The target is the RNA-binding protein KhpA from Actinomycetota, possibly a single domain of it.

Target sequence: MDEGAQDITELVKGIVLALVDEPDQAEVTSVYEGETIIVSIQVTPDDVGKIIGRQGRIIKSIRTLARAASSLGDGEQVEVEVLD

Starting nanobody, numbered sequentially along the chain: EVQLQASGGGFVQPGGSLRLSCAASGYIYSIPIMGWFRQAPGKEREFVSAITLGKIRRTYYADSVKGRFTISRDNSKNTVYLQMNSLRAEDTATYYCAPLVMRGGRLEPLEYDYWGQGTQVTVSS

This is the structural model for those sequences.
Amino acid sequence: MDEGAQDITELVKGIVLALVDEPDQAEVTSVYEGETIIVSIQVTPDDVGKIIGRQGRIIKSIRTLARAASSLGDGEQVEVEVLD
Amino acid sequence: EVQLQASGGGFVQPGGSLRLSCAASGYIYSIPIMGWFRQAPGKEREFVSAITLGKIRRTYYADSVKGRFTISRDNSKNTVYLQMNSLRAEDTATYYCAPLVMRGGRLEPLEYDYWGQGTQVTVSS
Repeated sequence: MDEGAQDITELVKGIVLALVDEPDQAEVTSVYEGETIIVSIQVTPDDVGKIIGRQGRIIKSIRTLARAASSLGDGEQVEVEVLD
Repeated sequence: EVQLQASGGGFVQPGGSLRLSCAASGYIYSIPIMGWFRQAPGKEREFVSAITLGKIRRTYYADSVKGRFTISRDNSKNTVYLQMNSLRAEDTATYYCAPLVMRGGRLEPLEYDYWGQGTQVTVSS
């Protein structure tokens, strides 16, 4: 795992853990596909809505922050996905 | 690098059962999903089933195999299993395992150009 991807993963994980009711069940990982970092979020079904937010506002904010963090580093493309 | 070994194929009569294994070695820590695909001669490779590797267990199945195939995992052995019951002639194919991610609501293979060796399943009377 690239150090840049790890930094972005830890950023997203910190946000996720602050938003969910069951942080012990939350998991955030990342992989590269080409030059793109794909961050995957798994939370309990009851916590999915807390990651997405009304009208997708929370997940959009997470994506914005993750992309901004990447722009300050290597400028790699970042995608953030919630599994399920 | 991740190395995947699919095994457990064989020759079976219609209605029979087989259990496939996908053993992973190497660096697998960040892979969120592992899945099975199959390819019959002259046909496109198609999705069969997938399972999440994290703490929360979720499974996915192609419509053609729902109710007949069951995917499971043993994370202590870095192994994913596909139990195939009620096998039919149309299940005849080479079966491959691959790491997957979710993108835009769809399961996609992580490395499109690498599928490793598969295991042959032949269902015939």

All structures and binding effects here are model predictions, so experiments might show something different.

## Trial 1: R58M and R103Y

Q: In the starting design, our initial reference, CDR2 residue R58 rests against the target's D84. R103 in CDR3 forms salt bridges with the target's E33 and E79 and lies against I38. What do R58M and R103Y do together?

A: The variant ranks far lower and has no reliable binding pose. Removing positive charge beside acidic target residues is a plausible cause, though the mutations cannot be judged separately.

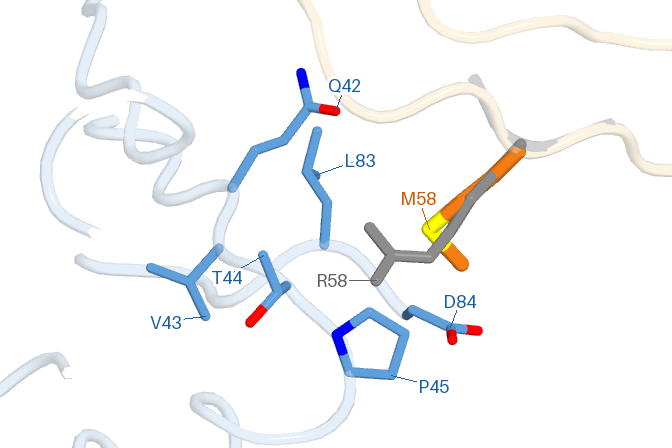
R58M near the target's V43, L83 and D84, overlaid on the reference pose, with the old side chain gray, the new one orange and target residues blue. Each close-up shows one of several predicted models, with close polar atoms joined by dashes; the description keeps to bonds found in a majority of the models.

## Trial 2: R58P

Q: What happens when the binder's R58, next to the target's D84, becomes proline through R58P alone?

A: Predicted affinity falls sharply, and the model cannot place the binder with confidence. Proline lacks arginine's reach and charge, and may also distort the backbone.

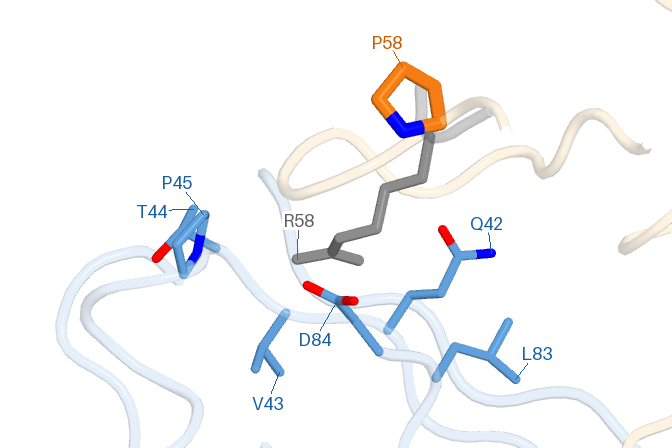
R58P overlaid on the reference pose near the target's V43, L83 and D84.

## Trial 3: I56T and Y112H

Q: I56 in CDR2 packs against the target's Q42, V43 and T44, while Y112 in CDR3 only grazes the target's E33. How does I56T with Y112H fare?

A: The calculation strongly disfavors it, and no dependable pose emerges. The smaller, more polar threonine may give up useful packing, but Y112H could also contribute.

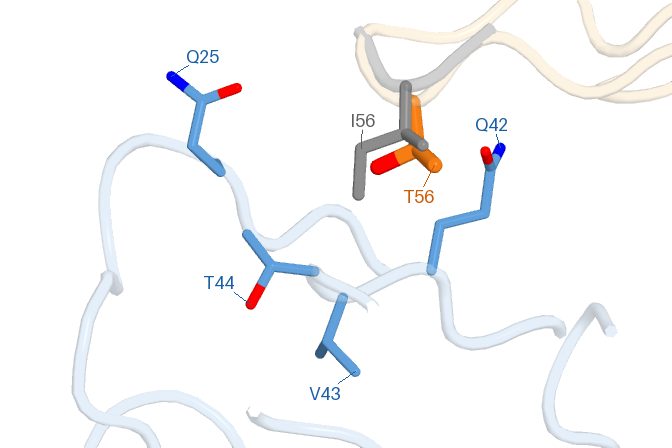
I56T overlaid on the reference pose beside the target's Q42, V43 and T44.

## Trial 4: S30L

Q: The binder's S30, in CDR1, brushes the target's M1, T29, S30 and V31. What is the effect of S30L?

A: It ranks lower than the reference. Leucine makes the same faint contacts, so these do not explain the drop. The site may offer no pocket to reward a larger hydrophobic group.

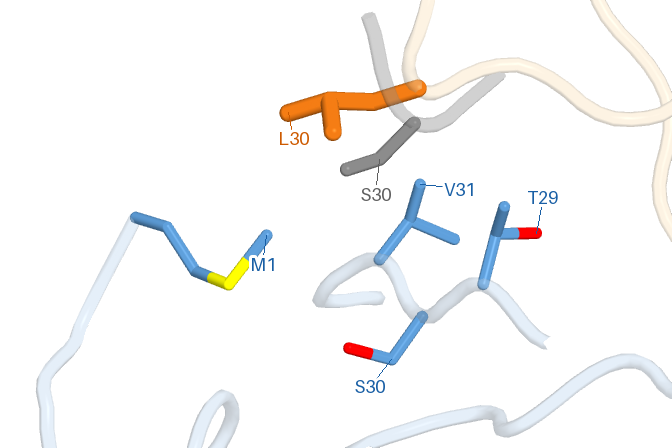
S30L beside the target's M1, T29, S30 and V31.

## Trial 5: S30G and M102K

Q: S30G removes that lightly touching binder side chain. M102K replaces a CDR3 methionine that leans on the target's L83. How does the pair compare?

A: It is predicted to improve binding and becomes the reference. K102 keeps the L83 contact, hydrogen-bonds to the target's V82 backbone and forms a salt bridge with D84. Binder G30 still skims the target. Lysine probably fits because its hydrocarbon stem packs like methionine while its charged tip finds polar partners, although glycine may share the credit.

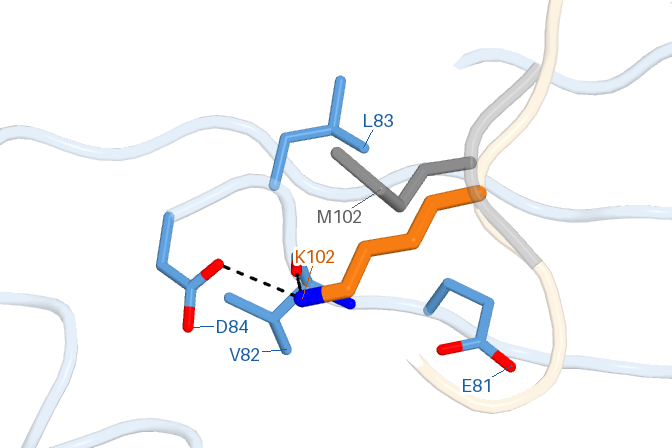
M102K beside the target's E81, V82, L83 and D84.

## Trial 6: T52I and G54D

Q: In CDR2, T52 now lightly touches the target's Q42 and L83, and G54 its E27 and Q42. What follows from T52I with G54D?

A: The result is far inferior by the score, with no trustworthy pose. Aspartate could be repelled by the target's E27, and either larger side chain could crowd the loop.

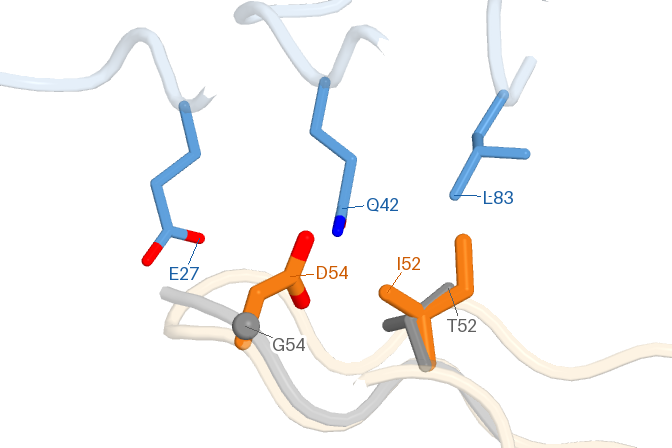
T52I and G54D overlaid on the reference pose near the target's E27, Q42 and L83.

## Trial 7: G30S and K102R

Q: Binder G30 skims target residues T29 to V31, and K102 engages the target's V82, L83 and D84. What do G30S and K102R do?

A: Predicted affinity falls. The binder's serine hydrogen-bonds with the target's T29 and S30. R102 keeps the L83 packing and D84 salt bridge but loses the V82 backbone bond. Lysine's compact tip may fit better, though the serine could also be responsible.

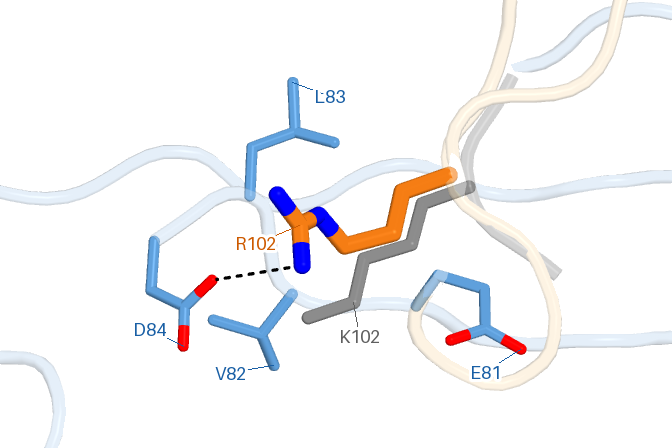
K102R beside the target's E81, V82, L83 and D84.

## Trial 8: R58K and R103M

Q: Binder R58 now hydrogen-bonds to the target's V43 and L83 backbone and rests on D84. R103 still reaches the target's E33, E79 and I38. How do R58K and R103M perform?

A: The calculation disfavors them. K58 retains only the D84 contact, and M103 only the I38 contact. The lost hydrogen bonds, the lost salt bridges or both probably account for the decline.

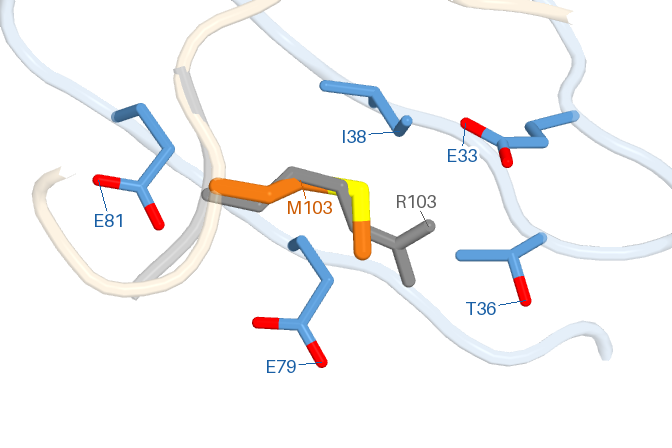
R103M near the target's E33, I38 and E79.

## Trial 9: G54R and K102Y

Q: Binder G54 sits lightly against the target's E27 and Q42, and K102 contacts its V82, L83 and D84. What comes of G54R with K102Y?

A: The pair is predicted to impair binding severely, and the pose becomes uncertain. Tyrosine cannot form a salt bridge with D84. Arginine might complement E27 in charge, yet be too bulky for position 54.

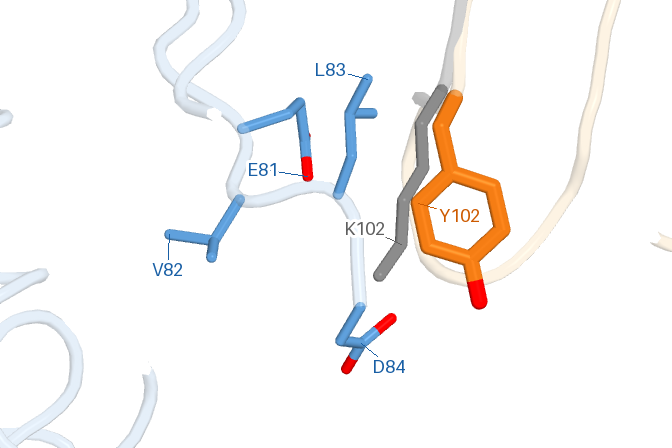
K102Y overlaid on the reference pose beside the target's V82, L83 and D84.

## Trial 10: I56W

Q: The binder's I56 lies against the target's Q42, V43 and T44. How does I56W affect the design?

A: The design ranks lower. Tryptophan touches the target's T44 and P45 but leaves Q42 and V43, suggesting that the large ring cannot settle where isoleucine does.

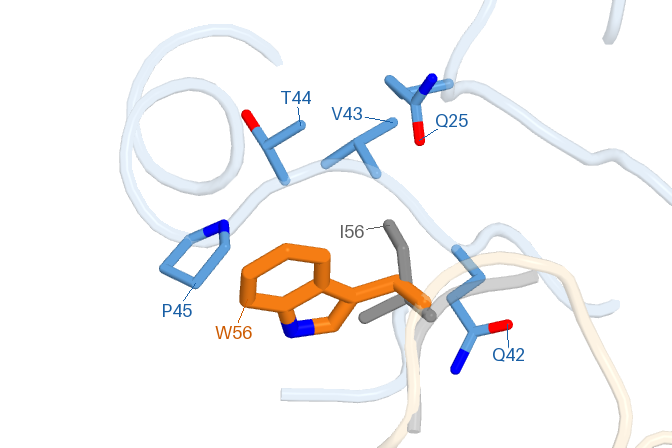
I56W near the target's Q42, V43, T44 and P45.

## Trial 11: I33L

Q: I33 in CDR1 packs against the target's L83. What does swapping it for its isomer, I33L, do?

A: Predicted affinity rises, and L33 is carried forward. Leucine still meets L83. Elsewhere, binder K102 gains packing on the target's E81, while binder L110 loses its contact with V31. The different branching may seat the loops better around L83, but the contacts give no clear explanation.

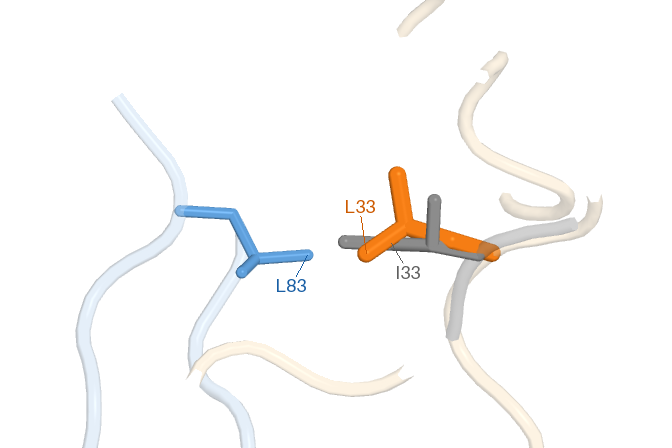
I33L beside the target's L83.

## Trial 12: P32I

Q: The neighboring binder residue, P32, rests on the target's S40. How does P32I compare?

A: It is inferior by the score. Isoleucine contacts the target's L83 instead of S40, and binder K102 loses its E81 packing. Binder I56 gains contacts with the target's Q42, and L110 regains V31. Proline's rigid ring may hold CDR1 in a useful shape.

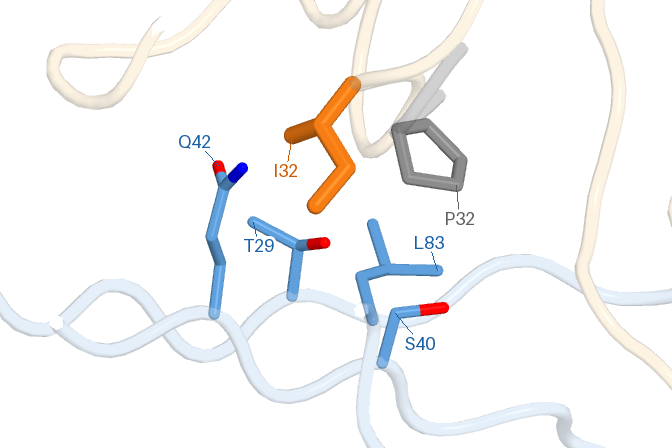
P32I near the target's S40 and L83.

## Trial 13: R58S and K102Q

Q: Binder R58 now packs on the target's D84 and hydrogen-bonds to its backbone. K102 contacts target residues E81 to D84. What is the effect of R58S with K102Q?

A: The combination is predicted to impair binding. S58 hydrogen-bonds to the target's Q42 instead. Q102 keeps V82 and L83 but loses the E81 packing and D84 salt bridge. Binder I56 and L110 gain contacts, which apparently cannot offset the loss of positive charge around D84.

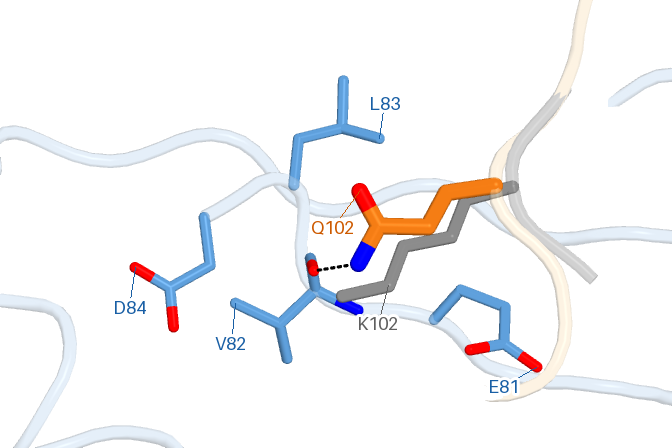
K102Q beside the target's E81, V82, L83 and D84.

## Trial 14: Y29D and E111G

Q: Y29 in CDR1 has no lasting target contact. E111 in CDR3 hydrogen-bonds through its backbone to the target's E33, but also places a negative charge near it. How do Y29D and E111G fare?

A: The calculation favors the pair, which becomes the reference. D29 grazes the target's V31, G111 only brushes E33, and binder L110 packs on V31 again. Relief of charge repulsion is a likely reason, though neither mutation is tested alone.

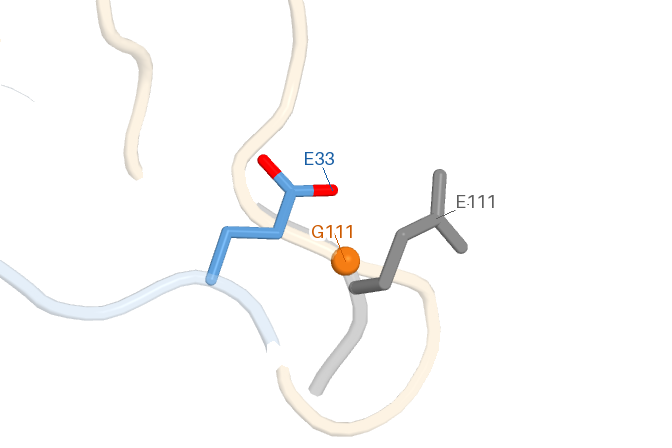
E111G beside the target's E33.

## Trial 15: G30Y and G111D

Q: Binder G30 now makes a backbone hydrogen bond to the target's T29, and G111 lies lightly against its E33. What happens with G30Y and G111D?

A: Predicted affinity falls steeply. Y30 trades the T29 bond for packing on the target's M1, and D111 puts negative charge back near E33. Binder L110 loses contact with E33, while R103 gains packing on E79. Both added bulk and renewed repulsion may be costly.

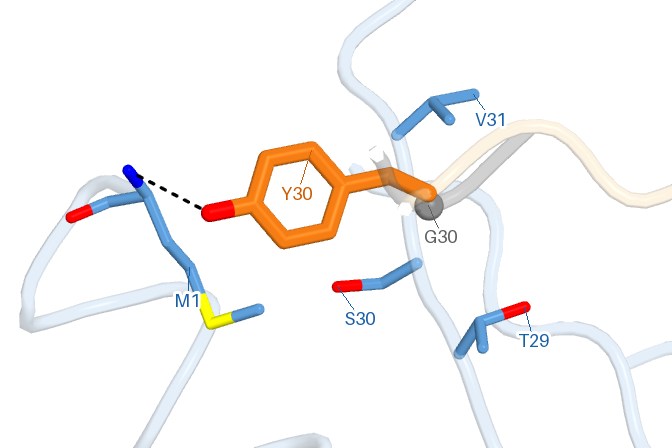
G30Y near the target's M1, T29, S30 and V31.

## Trial 16: G30S and R103M

Q: Binder G30 bonds to the target's T29, while R103 packs on I38 and forms a salt bridge with E79. How does G30S with R103M rank?

A: It ranks lower. Serine preserves the T29 backbone bond, and methionine packs on the target's E33 and I38 but cannot form the salt bridge. That loss is a plausible cause, although serine also appears in the disfavored variant of trial 7.

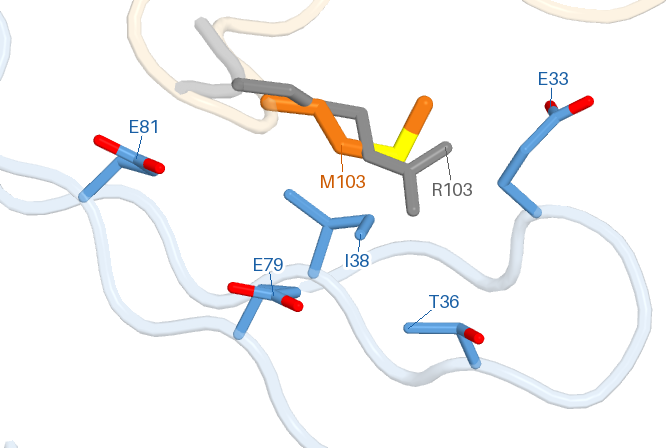
R103M near the target's E33, I38 and E79.

## Trial 17: K55R and R103I

Q: K55 in CDR2 hydrogen-bonds to the target's D24 backbone, bonds to E27 through its own backbone and packs on E27. Binder R103 contacts the target's I38 and E79. What do K55R and R103I do?

A: The variant is far inferior by the score. R55 keeps the hydrogen bonds but not the E27 packing, and I103 retains only I38. Losing the E79 salt bridge probably matters, but the shares of the mutations are unknown.

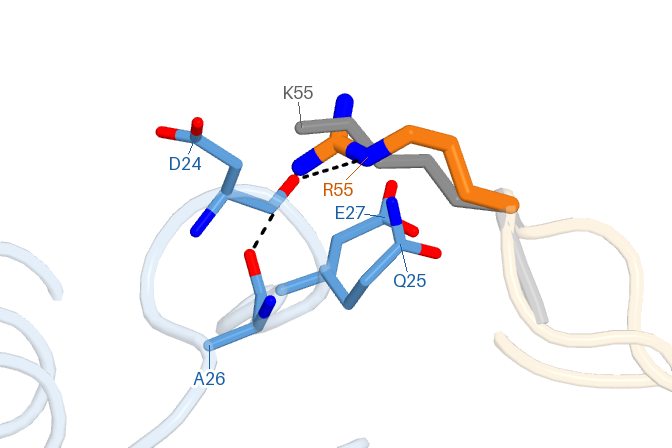
K55R beside the target's D24, Q25, A26 and E27.

## Trial 18: G54S and G104L

Q: Binder G54 skims the target's E27 and Q42, and G104 in CDR3 makes a backbone hydrogen bond to the target's E81. What results from G54S with G104L?

A: The calculation disfavors the pair. S54 packs on E27 and hydrogen-bonds to Q42, L104 keeps the E81 bond, and binder I56 gains Q42 contacts. These contacts do not explain the decline. Either loop may need a backbone shape that glycine adopts more easily.

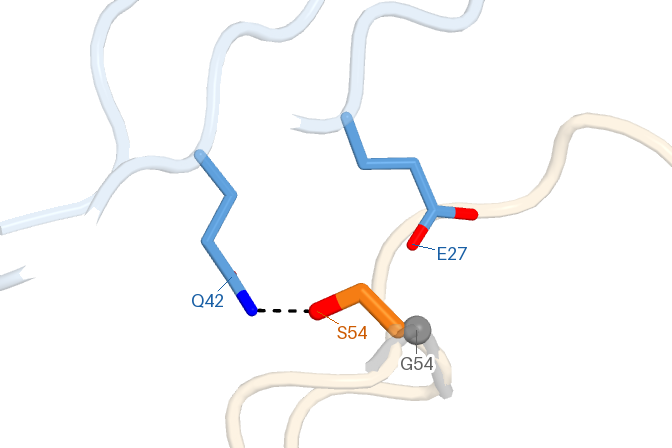
G54S beside the target's E27 and Q42.

## What the predictions favor

The best design comes from trial 14 and carries Y29D, S30G, I33L, M102K and E111G. It ranks far higher than the start, and its predicted interface is confident.

Final sequence: EVQLQASGGGFVQPGGSLRLSCAASGYIDGIPLMGWFRQAPGKEREFVSAITLGKIRRTYYADSVKGRFTISRDNSKNTVYLQMNSLRAEDTATYYCAPLVKRGGRLEPLGYDYWGQGTQVTVSS

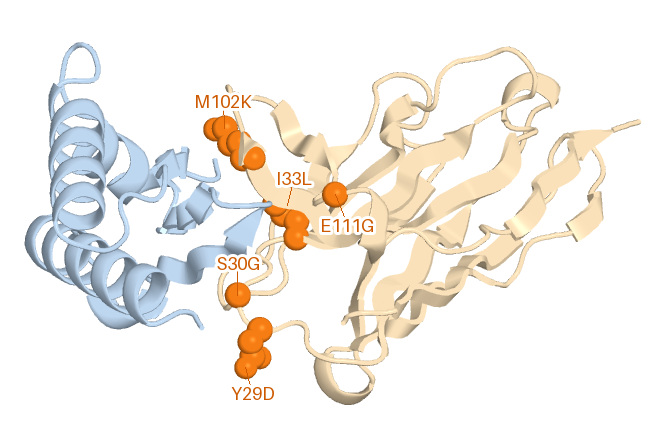
The final complex, with the target pale blue, the binder pale orange and side chains that differ from the start as orange spheres.

The predictions favor long, positively charged binder side chains facing this acidic target. K102 packs on the target's E81 and L83, bonds to the V82 backbone and pairs with D84. R103 reaches the target's I38 and E79, R58 its V43 and D84, and K55 its D24 and E27. Every variant that exchanges lysine and arginine at these positions ranks lower, though always with another mutation present.

Moderately sized nonpolar binder residues supply packing: P32 on the target's S40, L33 on L83, I56 on Q25, V43 and T44, V101 on I38, and L110 on V31 and E33. Glycine is the preferred choice among those tried at binder positions 30, 54, 104 and 111, mostly on evidence from paired mutations, with G30 and G104 hydrogen-bonding through their backbones.

The calculations argue against acidic side chains near the target's E27 or E33, bulky ones at binder positions 30, 54 and 56, replacing P32, and removing the positive charges that face the target's E79 and D84.